Side-chain changes in an antibody Fv modelled against the ribonuclease VapC

The starting design was an antibody Fv that sat against helices and loops of the ribonuclease VapC from an Acidobacteriota bacterium, mainly through CDR-H2, CDR-H3 and CDR-L3. All structures and binding outcomes described here were computed by structure prediction, and none was measured.

Target sequence: MTYLLDTNVLIALAWPGHAFHERVQRWFVRNSAAGWATCPFTQAAFVQIVSNPAFSDRSATPLEAMESLAITLKHPHHQFWPDDLGFNEAVKVFRSRLVGHRQTSDAYLLGLALHRGGKLAVLDRGILTFLAPSSPQSKHVELISA

Starting design: VH: QVQLQQPGTDLVKPGASVKLSCKASGYTLTNLGYHWVKQRPGQGLEWIGNILDFSDMVNQNEKFKNKATLTVDKSSSTAYMHLSSLTSEDSAVYYCAIFRKKNYYWGQGTTLTVSS VL: DIVMTQSQKFMSTSVGDRVSVTCKASQNIGKYVAWYQQKPGQSPKALIYSASTRASGVPDRFTGSGSGTDFTLTISDVQSEDLTEYFCEQRYNTLHTFGGGTKLEIK

Structure prediction before any mutation:
């Protein structure tokens, strides 16, 4: 089952200044052969976040972030998933639980993973506040732990 | 330049929850990173975590993952830290700070007292 | 976690002296260290970032040095207002940690 990396996981994998860089690298070595994915949203978010001076004392320029992304995407078994699913369709099963603007990107990414028959890899399940406890969709979430 | 307003004190009972606020003013640019730091009486500084107002990303000390929840309201330039299941160990000064151009701009801190 | 160790909790000095506060990181963190001054009842004030760059408005008598694992804040010509507490902080990764602090006292 292919893993869509959420933005924080992608940052942790690609950017050595992330506190969980080594944890995500170990997980990636064990799991990436099953297939791993990025989409235009996660790639753009990666560049935007790591190139923002408020992100870290070690923040990059946009060009440095693009270069780091390019190197990361060369790892074997990468799949590029286009945003070929409209937002409203992607989040349809979560619609009644979307009450705040901050949920929307994670709901979209989980929706895209469900559409592709894959999983969303995350560093903290607590960010998925729109996801009902024990829902069937919970099986499509991979928590990267120590 | 940027100023951070925090309530000066808060008194709460054990077992309760509290939501501490940190309002940025005098400069309202977006792209702010809000940091939270705990300091118990006579002790050093302990970093709790940060939240970036331009994304959904939170970085947090795992020691506090079941104690503190960080949020931000970008429209009001206000960061919040929710502390749950309060005990006497949570009695401390809680500072917020904005990280910008390799510098922190600190609030004056909120003194939280958890008293039976 | 990257542990920051300030081995001396207290240091005695006199006005006019030169004193050095040390901080040791549990791993190589390059130059990603900041130093803070904190007076009683006040929030921390930034002194140094990137190991050796003075923050705006900080007097020349404060200098920072070191890289890798060993870092030093040096105060030359100590003033009475400098007799307070100093902390180091690592900014190498997204999980920041502080040293335990060093209090400068009058001799």
């Amino acid at each position: 089952m292919t893993y869509l990396l959420d933005t924080n996981v992608l940052i942790a994998l690609a950017w050595p200044g992330h506190a969980f860089h080594e944890r995500v690298q170990r997980w990636f070595v064990r799991n990436s052969a099953a297939g791993w994915a990025t989409c235009p949203f996660t790639q753009a978010a990666f560049v935007q976040i790591v190139s923002n001076p408020a992100f870290s004392d070690r923040s990059a320029t946009p060009l440095e972030a693009m270069e780091s992304l390019a190197i990361t995407l060369k790892h074997p078994h990468h799949q590029f998933w286009p945003d070929d699913l409209g937002f409203n369709e992607a989040v349809k099963v979560f619609r009644s639980r979307l009450v705040g603007h901050r949920q929307t990107s994670d709901a979209y990414l989980l929706g895209l993973a469900l559409h592709r028959g894959g999983k969303l890899a995350v560093l903290d399940r607590g960010i998925l506040t729109f996801l009902a406890p024990s829902s069937p969709q919970s099986k499509h979430v991979e928590l990267i732990s120590a | 330049q940027v100023q951070l307003q925090q309530p000066g004190t808060d008194l709460v009972k054990p077992g309760a929850s509290v939501k501490l606020s940190c309002k940025a003013s005098g400069y309202t640019l977006t792209n702010l990173g809000y940091h939270w730091v705990k300091q118990r009486p006579g002790q050093g500084l302990e970093w709790i975590g940060n939240i970036l107002d331009f994304s959904d990303m939170v970085n947090q000390n795992e020691k506090f993952k079941n104690k503190a929840t960080l949020t931000v309201d970008k429209s009001s330039s206000t960061a919040y830290m929710h502390l749950s299941s309060l005990t006497s160990e949570d009695s401390a000064v809680y500072y917020c700070a904005i990280f910008r151009k390799k510098n922190y701009y600190w609030g004056q801190g909120t003194t939280l007292t958890v008293s039976s | 976690d990257i542990v920051m160790t300030q081995s001396q909790k207290f240091m005695s000095t006199s006005v006019g002296d030169r004193v050095s506060v040390t901080c040791k990181a549990s791993q190589n963190i390059g130059k990603y260290v900041a130093w803070y001054q904190q007076k009683p009842g006040q929030s921390p004030k930034a002194l140094i970032y990137s190991a050796s760059t003075r923050a705006s408005g900080v007097p020349d008598r404060f200098t920072g040095s070191g890289s890798g694992t060993d870092f030093t804040l040096t105060i030359s010509d100590v003033q009475s207002e400098d007799l307070t507490e100093y902390f180091c902080e690592q900014r190498y990764n997204t999980l920041h940690t502080f040293g335990g602090g060093t209090k400068l006292e009058i001799k």

Residues are numbered sequentially along each chain, not by an antibody scheme. In CDR-H2, heavy-chain L52, F54, S55 and M57 together covered a largely hydrophobic patch made up of target I49 and F55, along with N8 and N52. Heavy-chain D56 formed a salt bridge with target R102, and the framework residue heavy-chain E62 formed another with target R23 while resting on F20.

The target loop from A54 to R58 met both chains. Heavy-chain F99 lay along it, heavy-chain K102 and light-chain R91 each paired with target D57, and light-chain Y32 and Y92 lay against target R58. Light-chain N93, T94 and L95 met a second target loop around G17 and A19. Each step was made on the running best, initially this design.

Step 1, light-chain T94P in CDR-L3, was predicted to destabilize the complex severely. The threonine had made a backbone-to-backbone hydrogen bond with target G17, bonded to the backbone of A19 and touched F55. The variant could not be placed reliably on the target. Proline has neither an amide hydrogen nor a hydroxyl and restricts the backbone, so it probably could not sustain this pairing of loops.

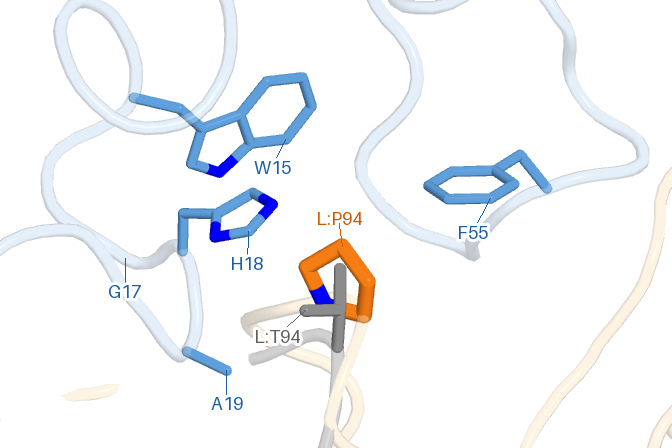
Light-chain T94P beside target W15, G17, H18, A19 and F55, with the old side chain in gray, the new one in orange and target residues in blue. Each close-up shows one of several predicted models, with close polar atoms joined by dashes; some don't hold up in repeat predictions, and the text doesn't count them.

In step 2, heavy-chain L52S made predicted binding much weaker. The CDR-H2 leucine had rested against the ring of target F55, and no dependable binding mode emerged without it. A small, polar serine presumably left that aromatic surface poorly covered.

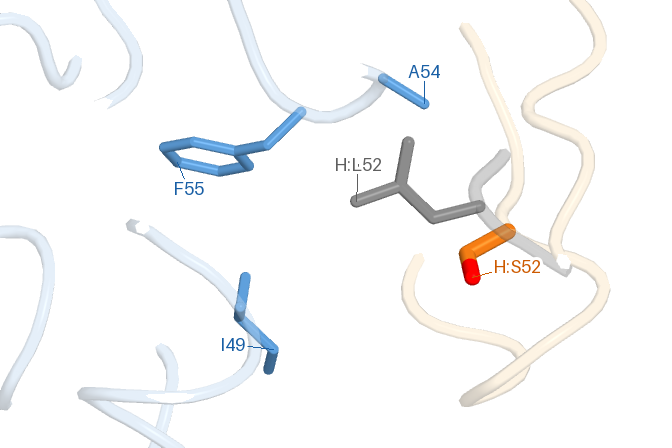
Heavy-chain L52S, laid onto the earlier design's pose, with target I49, A54 and F55.

Step 3 introduced heavy-chain D56T, which was predicted to impair binding. Besides its salt bridge to target R102, the aspartate had hydrogen-bonded to target S105, although it also lay near the like charge of target D106. The variant's placement was uncertain. A neutral threonine would remove both attraction and repulsion, and the result suggests that the favorable contacts counted for more.

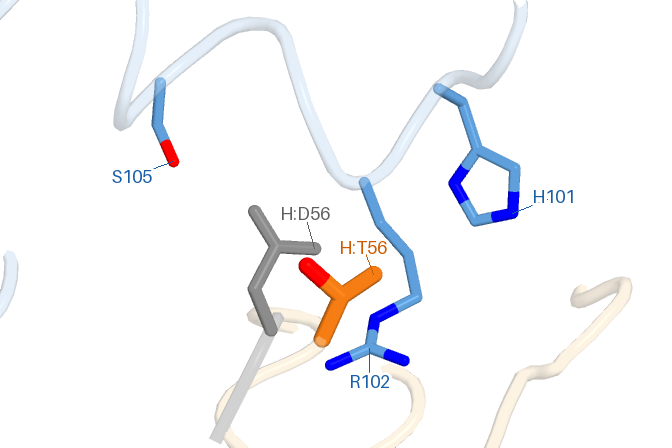
Heavy-chain D56T with target H101, R102 and S105.

Heavy-chain K102E, in step 4, was predicted to be highly damaging. This CDR-H3 lysine had formed a salt bridge with target D57, and the glutamate variant had no well-defined position on the target. Reversing the charge would bring two carboxylates together, probably turning an attraction into a repulsion.

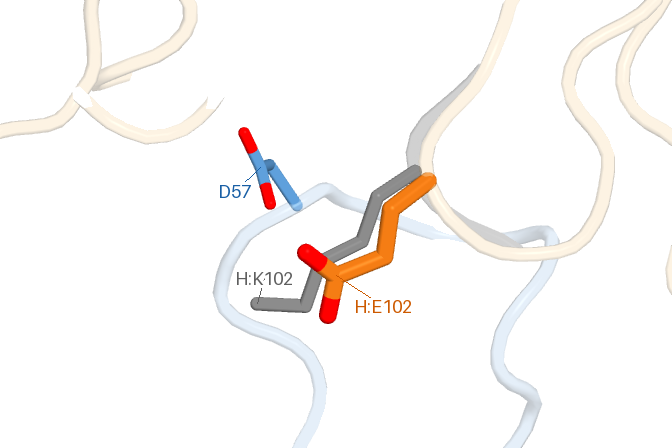
Heavy-chain K102E, superimposed on the earlier design's pose, with target D57.

Step 5 combined heavy-chain D56G with light-chain Y92N and N93D, and was far inferior by the score. The original residues had engaged target R102, R58 and A19, respectively, and no trustworthy complex was obtained with their replacements. Losing a salt bridge and an aromatic contact could both have mattered, but the effect could not be assigned to one change. The starting design remained the running best.

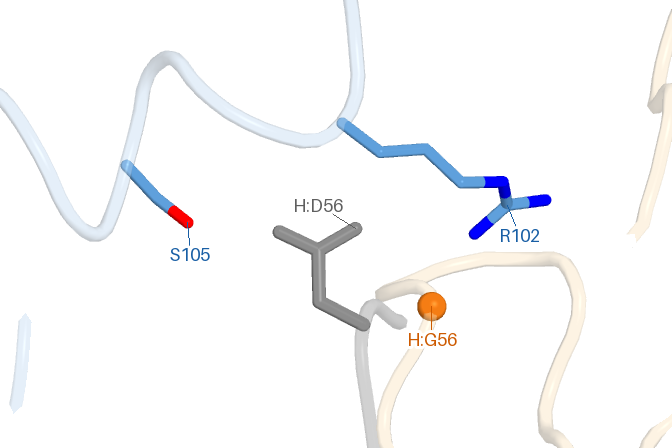
Heavy-chain D56G, laid onto the earlier design's pose, with target R102 and S105.

In step 6, heavy-chain Y104F was predicted to improve binding and was carried forward. Neither ring at this CDR-H3 position made a persistent contact with the target. Elsewhere, heavy-chain K102 gained a hydrogen bond to the backbone of target D57, and light-chain T94 came to rest against target W15. Removing the hydroxyl may have let the loops settle differently, but no direct contact explained the gain.

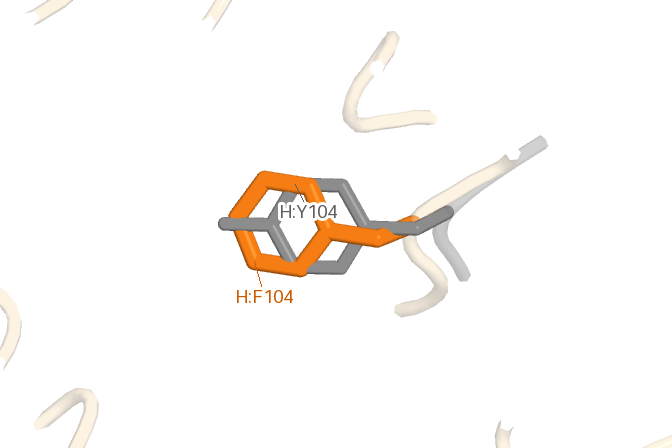
Heavy-chain Y104F, with no target residue near enough to be drawn.

Step 7, heavy-chain L52R, was predicted to impair binding greatly. The leucine's contact with target F55 gave way to a complex that could not be modelled with confidence. Arginine is long and charged, and would probably be costly to bury against this nonpolar patch.

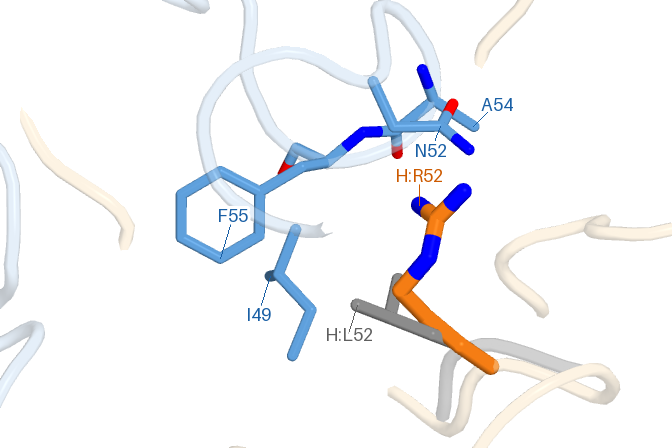
Heavy-chain L52R, overlaid on the earlier design's pose, with target I49, N52, A54 and F55.

With heavy-chain L52N in step 8, predicted binding was again much weaker, and no reliable arrangement was found. Asparagine is close to leucine in size but polar. Taken with serine and arginine, it suggested that target F55 needed a hydrophobic partner here and that filling the space was not enough.

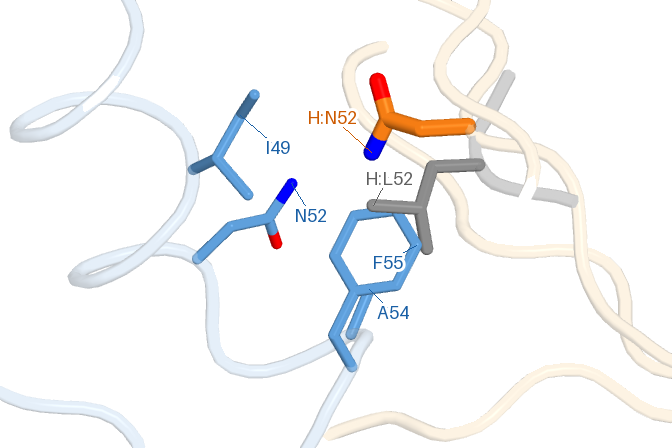
Heavy-chain L52N with target I49, N52, A54 and F55.

Light-chain N93T, in step 9, was predicted to be tolerated but brought no advantage and was not kept. The CDR-L3 asparagine had lain against target G17 and A19, whereas threonine only grazed them. Since loosening these contacts made little difference, they probably contributed little.

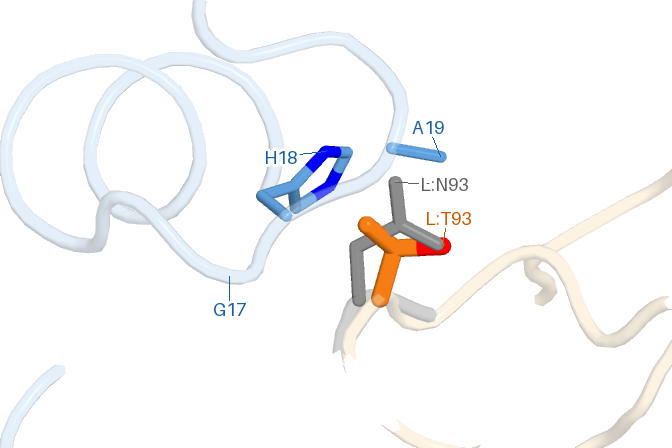
Light-chain N93T with target G17, H18 and A19.

Step 10 made the neighboring change, light-chain Y92K, which was predicted to destabilize the complex strongly. The tyrosine had lain against target R58 and held it through a backbone hydrogen bond, whereas the lysine variant found no settled position. An aromatic ring is a good partner for arginine, and a second positive charge in its place was probably repelled.

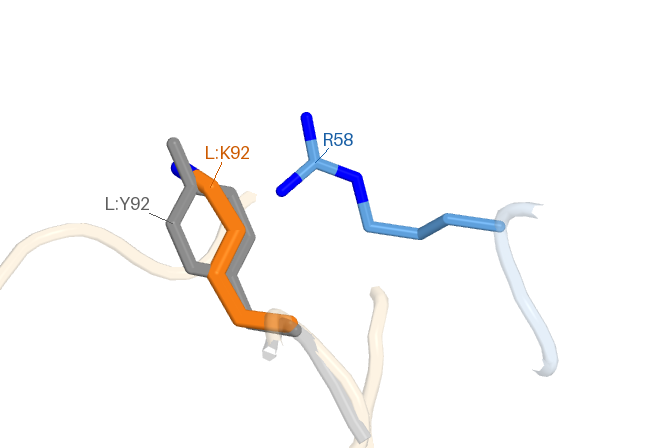
Light-chain Y92K, laid onto the earlier design's pose, with target R58.

In step 11, heavy-chain K102Y was far inferior by the score. In the running best, the lysine held target D57 by both a salt bridge and a hydrogen bond to its backbone. With tyrosine, the binding mode was unresolved. That an acidic and a neutral aromatic replacement both fared badly pointed to a need for the positive charge.

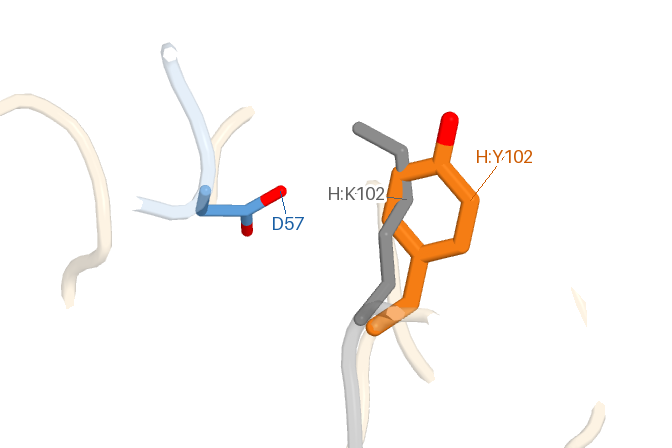
Heavy-chain K102Y, superimposed on the earlier design's pose, with target D57.

Step 12, heavy-chain N31D in CDR-H1, was predicted to stabilize the complex and joined heavy-chain Y104F in the running best. The asparagine had only brushed target N52 and A54, but the aspartate hydrogen-bonded to N52. CDR-H2 also gained contacts: heavy-chain I51 met target R102, heavy-chain L52 made a backbone hydrogen bond to the same arginine, and heavy-chain F54 reached target A54. A carboxylate is a stronger hydrogen-bond acceptor than an amide, which may have secured this part of the interface.

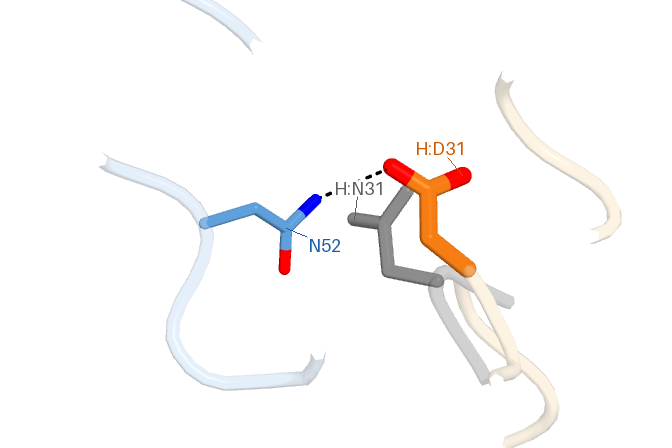
Heavy-chain N31D with target N52.

Step 13 brought together heavy-chain M57E, V58H and N59L in CDR-H2, left predicted binding about the same, and was not retained. The methionine had touched target N8, I11, I49 and F55, whereas glutamate lay against T7 and N8 and hydrogen-bonded to the N8 backbone. The histidine, like the valine before it, made only glancing contacts, while the leucine settled on target F20. Heavy-chain D56 also no longer sat close to target D106. These gains may have offset the lost hydrophobic contacts.

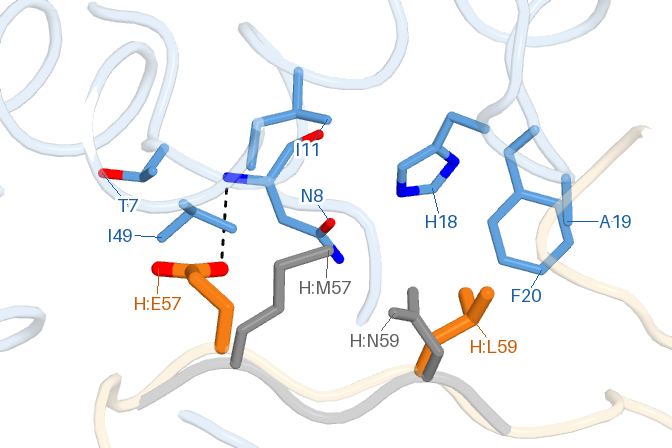
Heavy-chain M57E and N59L with target T7, N8, I11, H18, A19, F20 and I49.

Heavy-chain M57L, in step 14, was predicted to be neutral, so the running best stood. Leucine kept the contacts with target N8 and F55 but not those with I11 and I49, and light-chain L95 lost its contact with target A19. The full reach of methionine thus appeared dispensable.

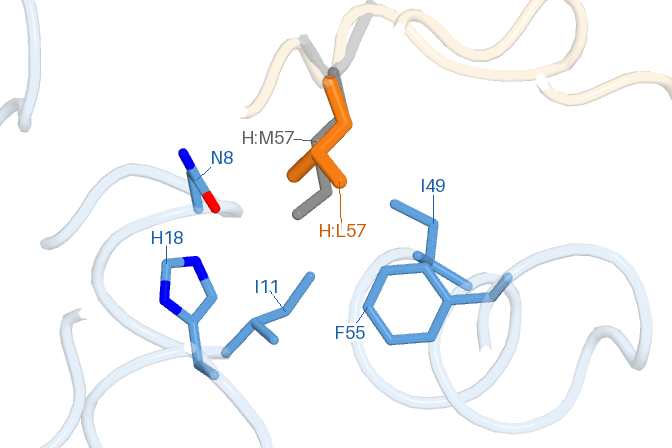
Heavy-chain M57L with target N8, I11, H18, I49 and F55.

In step 15, light-chain R91K, Y92L and T94I were together predicted to be severely damaging. The original CDR-L3 residues had supplied a salt bridge to target D57, an aromatic surface for R58, and hydrogen bonds to G17 and A19. The variant could not be positioned with any certainty. Although the positive charge was preserved, the guanidinium group, ring and hydroxyl were all removed, and any of these losses could have been responsible.

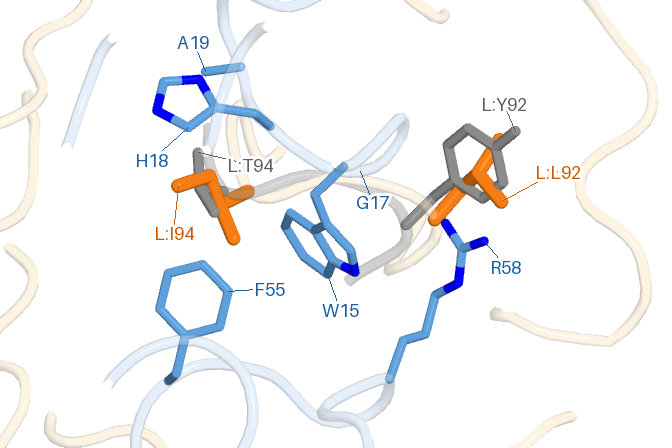
Light-chain T94I and Y92L with target W15, G17, H18, A19, F55 and R58.

Step 16 combined heavy-chain N59G and F99W with light-chain Y32S, and predicted binding was far weaker. In CDR-H3, tryptophan lay along target A54, S56 and D57 as phenylalanine had. In CDR-L1, serine scarcely reached target D57 and R58, which tyrosine had covered, and the CDR-H2 glycine gave up contacts that were already faint. Heavy-chain D56 gained a salt bridge to target R102, but heavy-chain I51, heavy-chain M57 and light-chain T94 parted from target R102, F55 and W15, respectively. Loss of the tyrosine ring is a plausible cause, though no variant isolated it.

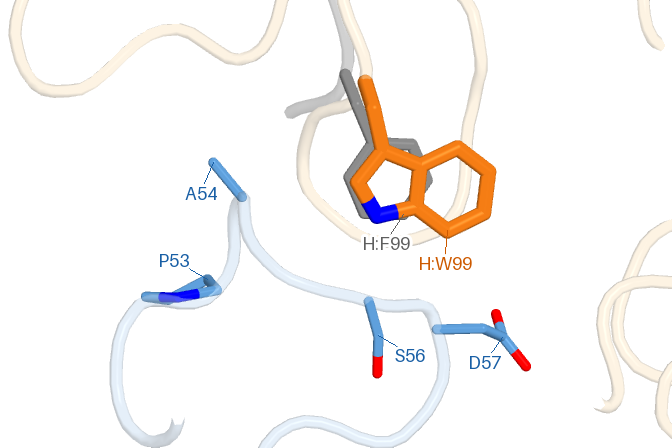
Heavy-chain F99W with target P53, A54, S56 and D57.

Step 17 combined heavy-chain G33A, F54W and M57L, a set that was predicted to be advantageous and became the running best. The CDR-H1 alanine lightly touched target A54, where glycine had made no lasting contact. Tryptophan kept the phenylalanine's contacts with target N52 and A54 and extended to F55, while leucine retained only target N8. Heavy-chain D56 was no longer near target D106, and heavy-chain V72 ceased to rest on target R102. Because M57L alone had been neutral, the gain probably involved one or both of the other changes, perhaps with the larger ring taking over coverage of target F55.

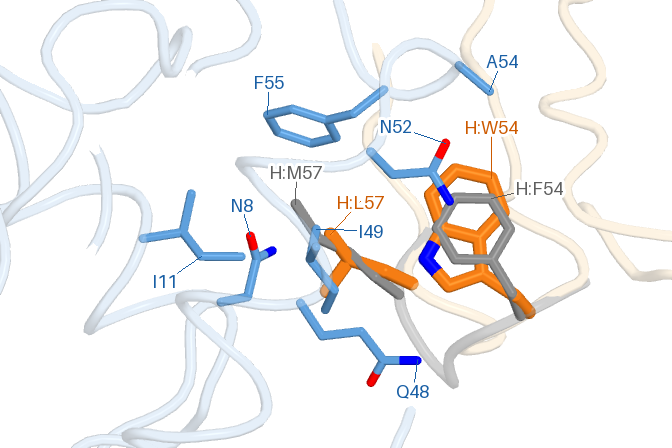
Heavy-chain M57L and F54W with target N8, I11, Q48, I49, N52, A54 and F55.

The best design overall carried heavy-chain N31D, G33A, F54W, M57L and Y104F, with the light chain unchanged. It was far superior to the starting design by the score, and its interface was predicted with moderate confidence.

Final design: VH: QVQLQQPGTDLVKPGASVKLSCKASGYTLTDLAYHWVKQRPGQGLEWIGNILDWSDLVNQNEKFKNKATLTVDKSSSTAYMHLSSLTSEDSAVYYCAIFRKKNFYWGQGTTLTVSS VL: DIVMTQSQKFMSTSVGDRVSVTCKASQNIGKYVAWYQQKPGQSPKALIYSASTRASGVPDRFTGSGSGTDFTLTISDVQSEDLTEYFCEQRYNTLHTFGGGTKLEIK

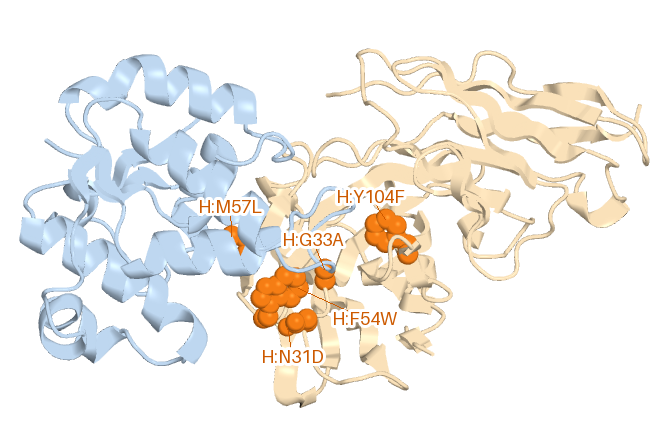
The whole final complex, with the target in pale blue, the binder in pale orange and the side chains that differ from the start as orange spheres.

The predictions favor a binder that covers target F55 with hydrophobic side chains and complements the charged residues just beyond it. This means leucine at heavy-chain 52 and a large aromatic ring at heavy-chain 54, the positive charges of heavy-chain K102 and light-chain R91 at target D57, and the rings of light-chain Y32 and Y92 at target R58, with heavy-chain F99 alongside. Around this center, they favor light-chain T94 against the target backbone at G17 and A19, and aspartates at heavy-chain 31 and 56 facing target N52 and R102. Phenylalanine is preferred to tyrosine at heavy-chain 104, apparently indirectly. The preferences at heavy-chain 33, 54 and 99 and light-chain 32 and 91 rest only on contacts and combined changes, while heavy-chain 57 to 59 and light-chain 93 allow some variation. The predictions disfavor polar or charged residues at heavy-chain 52, loss of the positive charge at heavy-chain 102 or the negative charge at heavy-chain 56, lysine at light-chain 92, and proline at light-chain 94.